# Fitting a minibinder to a peptidoglycan-binding domain

Our target is a peptidoglycan-binding domain-containing protein from Alteromonadales, and the sequence here may be just one domain of it. The site combines a helical surface with neighbouring loops. We approach it with an 89-residue helical minibinder.

Target sequence: MPAMKLIQSVGIGGVNKPDDVKAVQTALNSLLSLIVPTRKLTVDGRLGSRPENSKTVAAIKLFQSKVVNMVRPDGKIDPNGRTHRKINEKLASAAV

Starting binder: MSKKEILLELYDEVLEMMEEYLEEMKESGESEEDISDLSTFVSFLKDTFEEELESIEEYDSEEDLDDAFDFLLFQLENFEDYKEKVKNR

This is the structural model for those sequences.
Amino acid sequence: MPAMKLIQSVGIGGVNKPDDVKAVQTALNSLLSLIVPTRKLTVDGRLGSRPENSKTVAAIKLFQSKVVNMVRPDGKIDPNGRTHRKINEKLASAAV
Amino acid sequence: MSKKEILLELYDEVLEMMEEYLEEMKESGESEEDISDLSTFVSFLKDTFEEELESIEEYDSEEDLDDAFDFLLFQLENFEDYKEKVKNR
């Protein structure tokens, strides 16, 4: 899989540009086996009305816990931050 | 009951159901990996529902409540999918 590109932050307190949110949703959908249990996310570029009931934020936090090994997942992906780099690491491994 | 009151009741019931299943997994000797996967998921749901409870007084539109129910349904579907995966291993 090609690397996920982020222009600005996604998640709780993020800038949440629609194209960035779609990129995160698409990337996490390629990594669903790493964040069991979770269903495929709708790639709609939206987090919903509130971050605490966002399916995308929940998937980010689960990735941060299980794959990044964050003790206190913050539900936010900063460009070139820990979560962003780990996502791209796993996308490179999952793809060929 | 109001949608808000129904949502609050469902949070408690869903968490109780998931925790009961987790305890059944531990008692039946399921793998530590499978138990850890569900335990992590339930822990995040507990934290998420606590955040929703703190914000629920601000939920004053139909969209807020619809999104909360949709989120709960999504997590129930995740739980059901998880149970089927474990049963089919």

All the structures and binding outcomes we will see come from computation, not from measurement.

On the target, loops present Pro37, Arg39, Ser49 and Arg50, while the helical part offers Lys55, Ala58, Lys61 and Lys66. The binder meets them mainly with its second and third helices. Each mutant is compared with the template, meaning the best design so far, and substitutions always refer to the binder.

## Phe71Glu and Glu77Ala

We begin with Phe71Glu and Glu77Ala, a pair predicted to weaken binding greatly. The mutant cannot be placed reliably on the target, so we reason from the template. There, in helix 3, Phe71 rests against target Asn53, Ser54, Lys55 and Ala58, and Glu77 forms a salt bridge with target Arg39. Losing either the ring or the charge could be responsible.

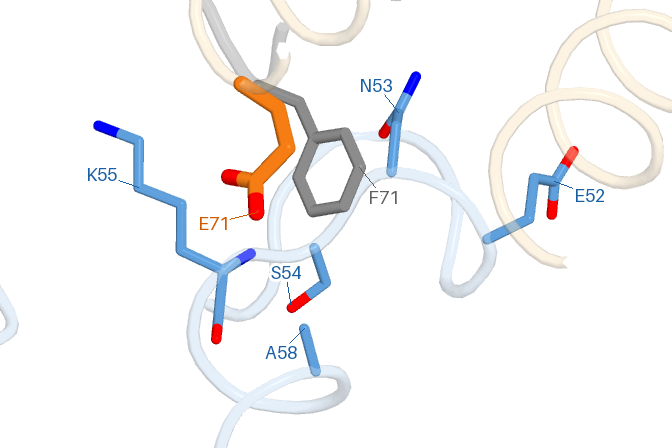
Phe71Glu, overlaid on the template's pose near target Asn53, Lys55 and Ala58, with the old side chain gray, the new one orange and target residues blue. Here and below, any dashes link polar atoms that lie close in one sampled model; the discussion ignores those that don't recur across predictions.

## Glu51Arg, Asp67Arg and Asp81Gln

With Glu51Arg, Asp67Arg and Asp81Gln, the mutant comes out far behind in the prediction, with no dependable binding mode. The template's Glu51 and Asp81 pair with target Lys61 and Arg39, and its Asp67 hydrogen-bonds to target Ser49. Trading three acids for two arginines and an amide probably sits badly with such a basic surface.

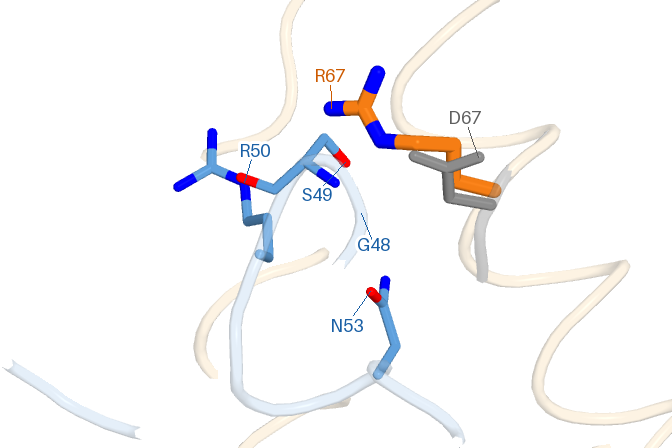
Asp67Arg, overlaid on the template's pose beside target Ser49 and Arg50.

## Glu58Arg and Glu77Asp

Glu58Arg with Glu77Asp is predicted to bind much worse, and its placement is uncertain. The template's Glu58, in helix 2, holds target Arg50 through a salt bridge and a backbone hydrogen bond, so arginine there may be repelled. Aspartate at 77 keeps its charge but has less reach toward target Arg39.

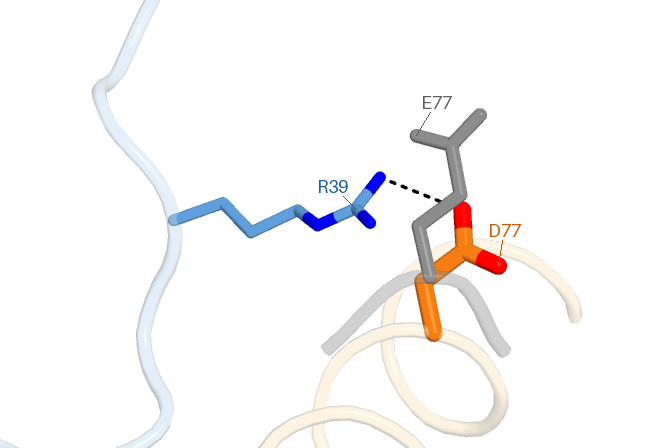
Glu77Asp beside target Arg39.

## Asp37Gln, Asp64Trp and Tyr82Lys

The combination of Asp37Gln, Asp64Trp and Tyr82Lys is predicted to be strongly deleterious, and no trustworthy complex emerges. It removes the acids that pair with target Lys66 and Arg50, respectively; Asp64 also hydrogen-bonds to target Ser49. And a charged lysine replaces the ring covering target Val36 and Pro37. We cannot tell which loss matters most.

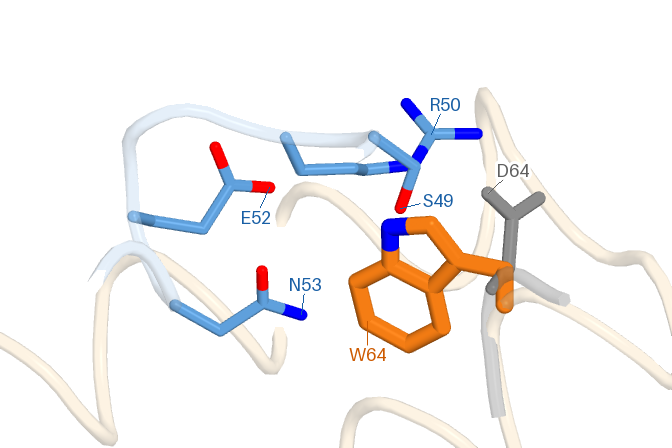
Asp64Trp, overlaid on the template's pose near target Ser49 and Arg50.

## Phe44Met, Asp67Glu and Asp81Glu

Together, Phe44Met, Asp67Glu and Asp81Glu are predicted to strengthen binding. In helix 2, Met44 keeps the ring's contacts with target Lys61 and Pro73 but gives up Leu62 and Ser65. Glu67 retains the hydrogen bonds to target Ser49 and now reaches Gly48, while Glu81 still pairs with target Arg39. Binder Tyr59 also gains a hydrogen bond to target Asn53.

Longer acids and a flexible methionine may let the helices settle better, though the credit is shared. This mutant becomes the template.

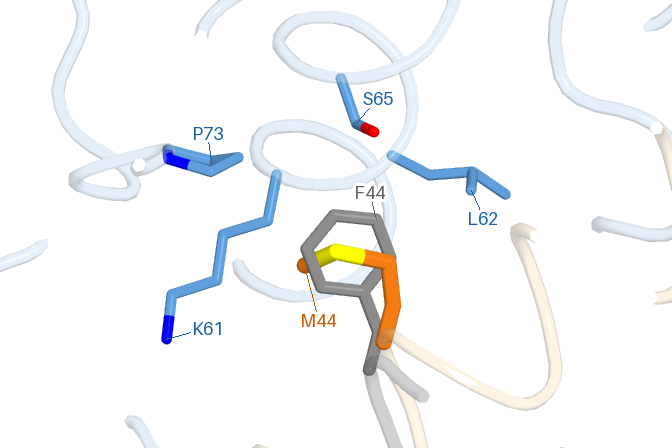
Phe44Met among target Lys61, Leu62, Ser65 and Pro73.

## Phe71Glu and Glu77Tyr

Pairing Phe71Glu with Glu77Tyr puts the mutant far behind in the prediction, without a reliable docking position. Once more we remove both the ring lying against target Lys55 and Ala58 and the acid paired with target Arg39. Tyrosine offers bulk at 77 but no charge. Since both positions change again, their effects remain entangled.

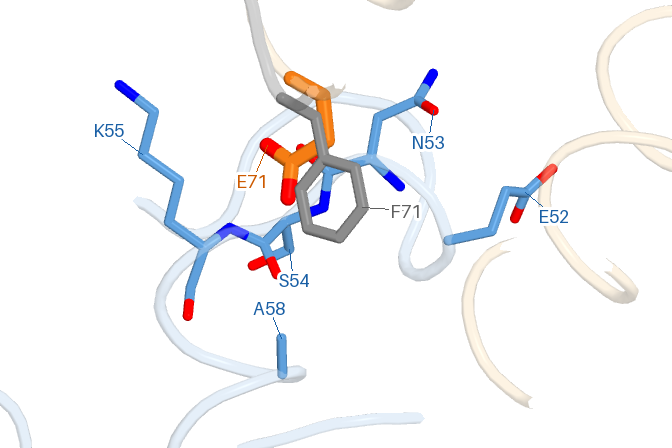
Phe71Glu, overlaid on the template's pose beside target Asn53, Ser54, Lys55 and Ala58.

## Ser55Ile, Tyr59His and Glu67Asp

Ser55Ile, Tyr59His and Glu67Asp are predicted to weaken binding sharply, leaving the complex ill defined. Isoleucine cannot make Ser55's hydrogen bond to target Glu52. Histidine is shorter than the binder's loop residue Tyr59, which leans on target Arg50 and bonds to Glu52 and Asn53. Aspartate at 67 already engages target Ser49 in the starting design, so suspicion falls more on the other two.

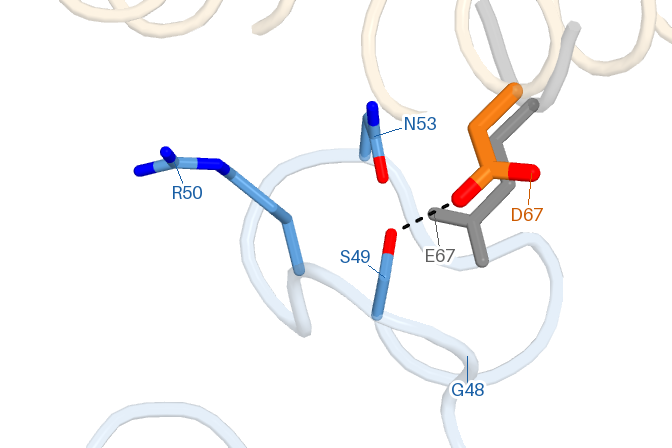
Glu67Asp near target Gly48, Ser49 and Arg50.

## Phe41Tyr and Asn78Val

The mutant carrying Phe41Tyr and Asn78Val is predicted to bind worse. Tyr41 touches target Pro37 just as phenylalanine does. Val78 stays against target Pro37 and Arg39, but loses Thr38 and the hydrogen bond to the Arg39 backbone. That suggests a polar group is useful here, although contacts along helix 2 shift as well.

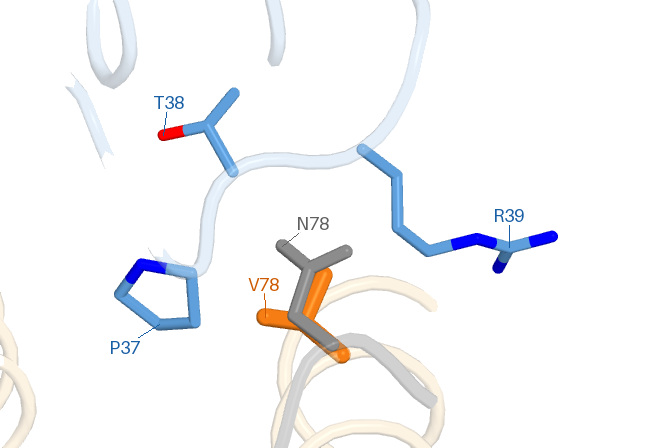
Asn78Val beside target Pro37, Thr38 and Arg39.

## Met44Val and Asp70Ser

For Met44Val with Asp70Ser, the prediction is much weaker binding and no settled arrangement. Valine is short, branched and less comfortable in a helix, and may not reach target Lys61 and Pro73 as methionine does. Serine, meanwhile, cannot replace Asp70's salt bridge to target Lys55.

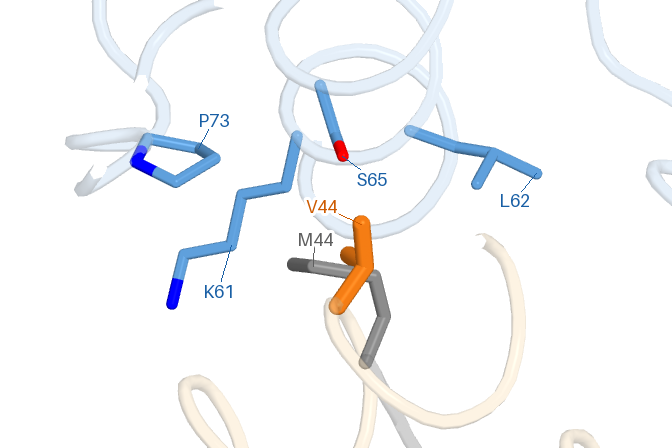
Met44Val near target Lys61, Leu62, Ser65 and Pro73.

## Ser55Met, Glu67Asp and Phe74Tyr

Ser55Met, Glu67Asp and Phe74Tyr come out behind in the prediction. Met55 loses the hydrogen bond to target Glu52 and finds no lasting partner, while Asp67 only grazes target Ser49. Tyr74 keeps the ring against target Arg39 and Lys55 and adds a hydrogen bond to the Arg39 backbone, but binder Asn78 loses its own bond to that backbone. The polar losses seem to outweigh the gain.

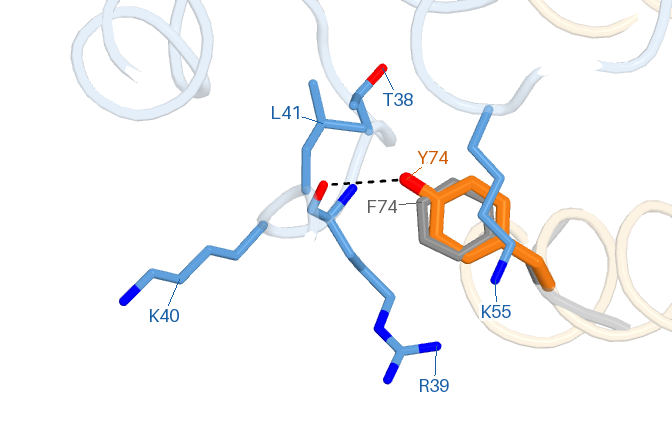
Phe74Tyr near target Arg39, Leu41 and Lys55.

## Asp37Gln, Phe41Leu and Ser55Arg

Asp37Gln, Phe41Leu and Ser55Arg are predicted to be highly deleterious, and we get no credible complex to inspect. Glutamine removes the charge facing target Lys66, and leucine shrinks the surface over target Pro37. Arginine could in principle pair with target Glu52, but it brings bulk and positive charge into an already basic site.

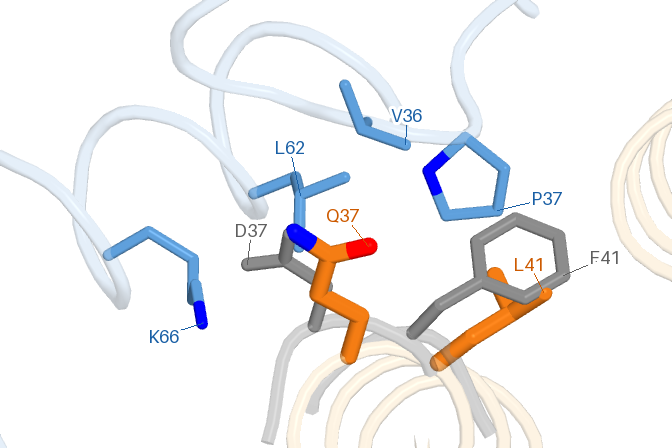
Asp37Gln and Phe41Leu near target Val36, Pro37 and Lys66.

## Glu52Ser and Phe74Tyr

Glu52Ser with Phe74Tyr is predicted to bind far better. Tyr74 again adds its hydrogen bond to the backbone of target Arg39. Binder residue 52 only brushes target Glu52 and Asn53, before and after, but serine may relieve repulsion between the two glutamates. Nearby, binder Thr48 gains a hydrogen bond to target Lys61 and Met44 shifts from target Pro73 toward Ala58, while binder Ser55 lets go of target Glu52.

Notice that Phe74Tyr has now appeared with opposite outcomes, so its companions matter. We carry both substitutions into the new template.

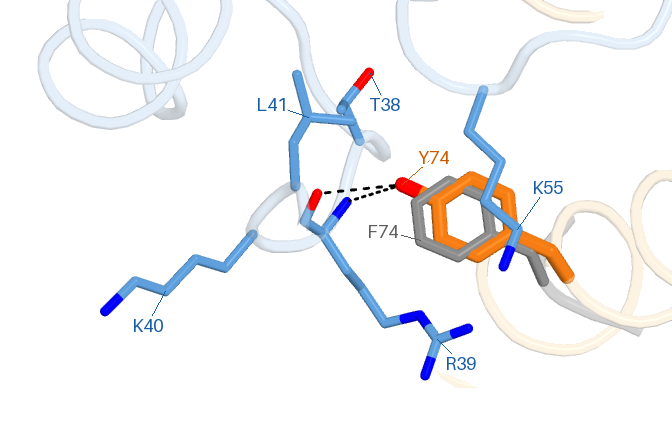
Phe74Tyr with target Thr38, Arg39 and Lys55.

## Asp37Gln, Glu77Asp and Asn78Tyr

A large drop in binding is predicted for Asp37Gln, Glu77Asp and Asn78Tyr. Gln37 loses the salt bridge to target Lys66. Asp77 keeps its charge pairing with target Arg39 but no longer lies snugly against it, and Tyr78 hydrogen-bonds to the backbone of target Thr38 instead of to Arg39. The binder plausibly loosens its hold on both basic residues.

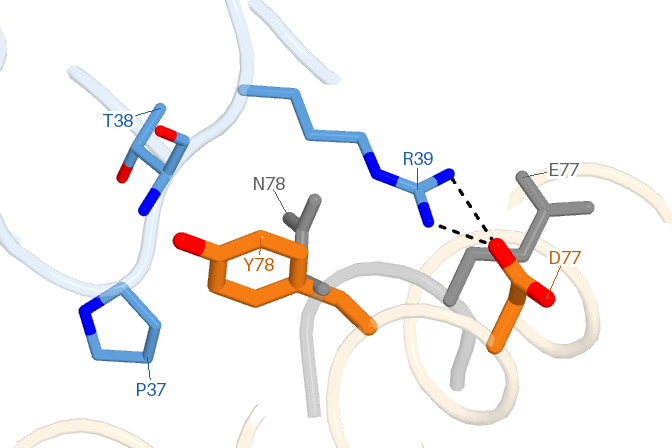
Asn78Tyr and Glu77Asp beside target Pro37, Thr38 and Arg39.

## Met44Gln, Glu51Tyr and Glu58Asp

Met44Gln, Glu51Tyr and Glu58Asp are predicted to be roughly neutral, so the template stays. Tyr51 gives up the salt bridge to target Lys61, and Asp58 the one to target Arg50, though its backbone hydrogen bond survives. Gln44 stays against target Lys61 and Leu62 and adds hydrogen bonds to the backbone of Ala58 and Leu62. Gains and losses may simply cancel.

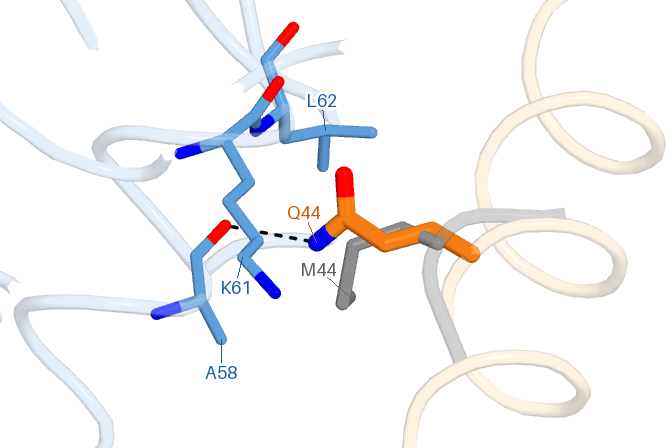
Met44Gln beside target Ala58, Lys61 and Leu62.

## Glu63Ser, Glu77Asp and Asn78Asp

With Glu63Ser, Glu77Asp and Asn78Asp, we land far behind in the prediction. Ser63 loses only a faint contact with target Ser49. Asp77 almost disengages from target Arg39, and binder Tyr74 no longer bonds to that residue's backbone. Yet Asp78 and Glu81 both gain salt bridges to it, so extra charge pairing is evidently not enough; the geometry around this arginine may matter more.

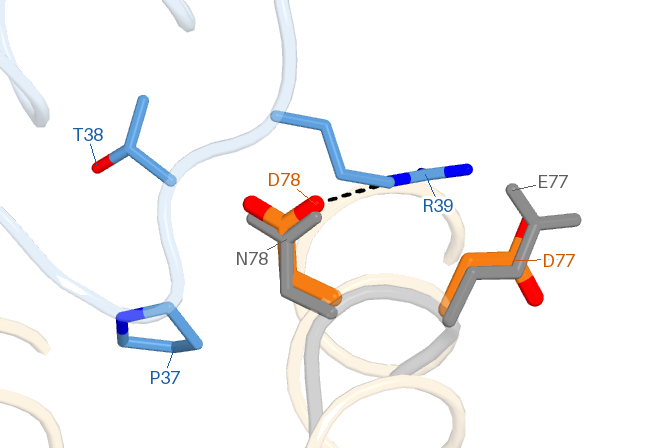
Asn78Asp and Glu77Asp around target Thr38 and Arg39.

## Asp47Asn, Glu51Asp and Tyr82Trp

Asp47Asn, Glu51Asp and Tyr82Trp come out ahead in the prediction. In helix 2, Asp47 has no stable partner, whereas Asn47 lies against target Lys61 and hydrogen-bonds to it and to the Pro73 backbone. An amide can donate to a backbone carbonyl, which a carboxylate cannot. Asp51 preserves the salt bridge to target Lys61, and Trp82 keeps target Pro37 while releasing Val36.

Asn47 is a tempting explanation, but it is not tested alone. All three enter the template.

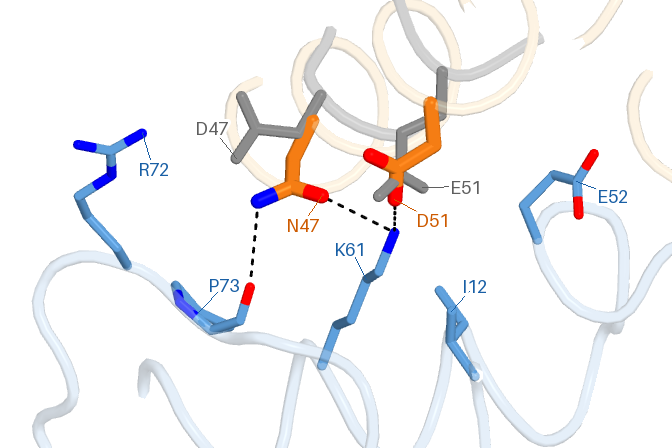
Glu51Asp and Asp47Asn near target Glu52, Lys61 and Pro73.

## Asn47Glu and Thr48Phe

Asn47Glu with Thr48Phe is predicted to leave binding about the same, and we keep the template. Both positions lose their hydrogen bonds, and binder Asp51 loses its salt bridge to target Lys61. In exchange, Phe48 spreads across target Glu52, Val57, Ala58 and Lys61. Nonpolar contact apparently can stand in for the polar network here.

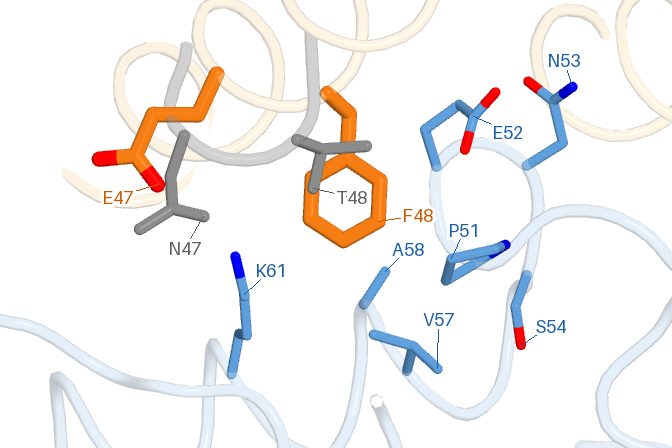
Thr48Phe and Asn47Glu near target Glu52, Val57, Ala58 and Lys61.

## Leu8Tyr, Met17Lys and Glu30Tyr

Leu8Tyr, Met17Lys and Glu30Tyr are predicted to weaken binding. These positions, in helix 1 and the following loop, make no sustained contact with the target before or after, and binder Ser52 even gains a hydrogen bond to target Asn53. The contacts do not explain the result; a disturbance of the binder's own fold is one possibility.

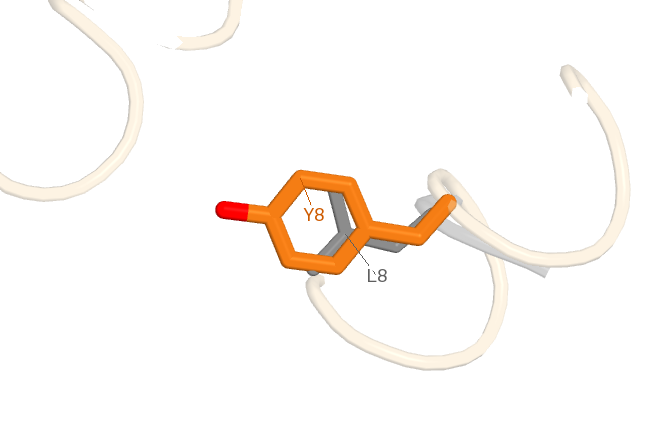
Leu8Tyr, with no target residue close enough to be drawn.

## What this target wants from a binder

The best design carries Phe44Met, Asp47Asn, Glu51Asp, Glu52Ser, Asp67Glu, Phe74Tyr, Asp81Glu and Tyr82Trp. It is predicted to bind far better than the start, through a confidently modelled interface.

Final binder: MSKKEILLELYDEVLEMMEEYLEEMKESGESEEDISDLSTFVSMLKNTFEDSLESIEEYDSEEDLDEAFDFLLYQLENFEEWKEKVKNR

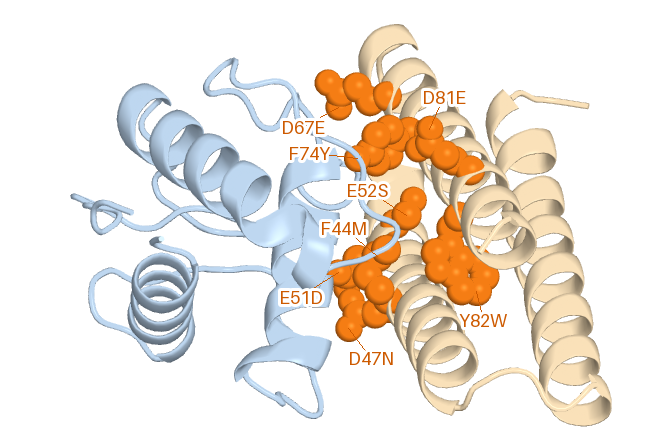
The final complex, with the target pale blue, the binder pale orange and side chains that differ from the start as orange spheres.

Because substitutions always come in groups, the lessons for single positions are inferences. The predictions favor acids facing the target's basic residues: binder Asp37 at Lys66, Asp64 and Glu58 at Arg50, Asp70 at Lys55, and a full-length Glu77 at Arg39. They also favor binder Glu67 reaching target Ser49 and Tyr59 lying against target Arg50.

Aromatic rings supply the broad contacts, with binder Phe71 over target Lys55 and Ala58, and Phe41 and Trp82 at target Pro37. Around target Arg39, the favored arrangement has hydrogen bonds from binder Tyr74 and Asn78. The region around target Lys61 is more forgiving, accepting methionine or glutamine at binder position 44 and either polar or aromatic contact from position 48. Small, neutral serines suit binder positions 52 and 55.

The predictions argue against turning interface acids into arginines, shortening Glu77, putting a charge in place of Phe71 or a large side chain at 55, and assuming that positions away from the interface are free to change.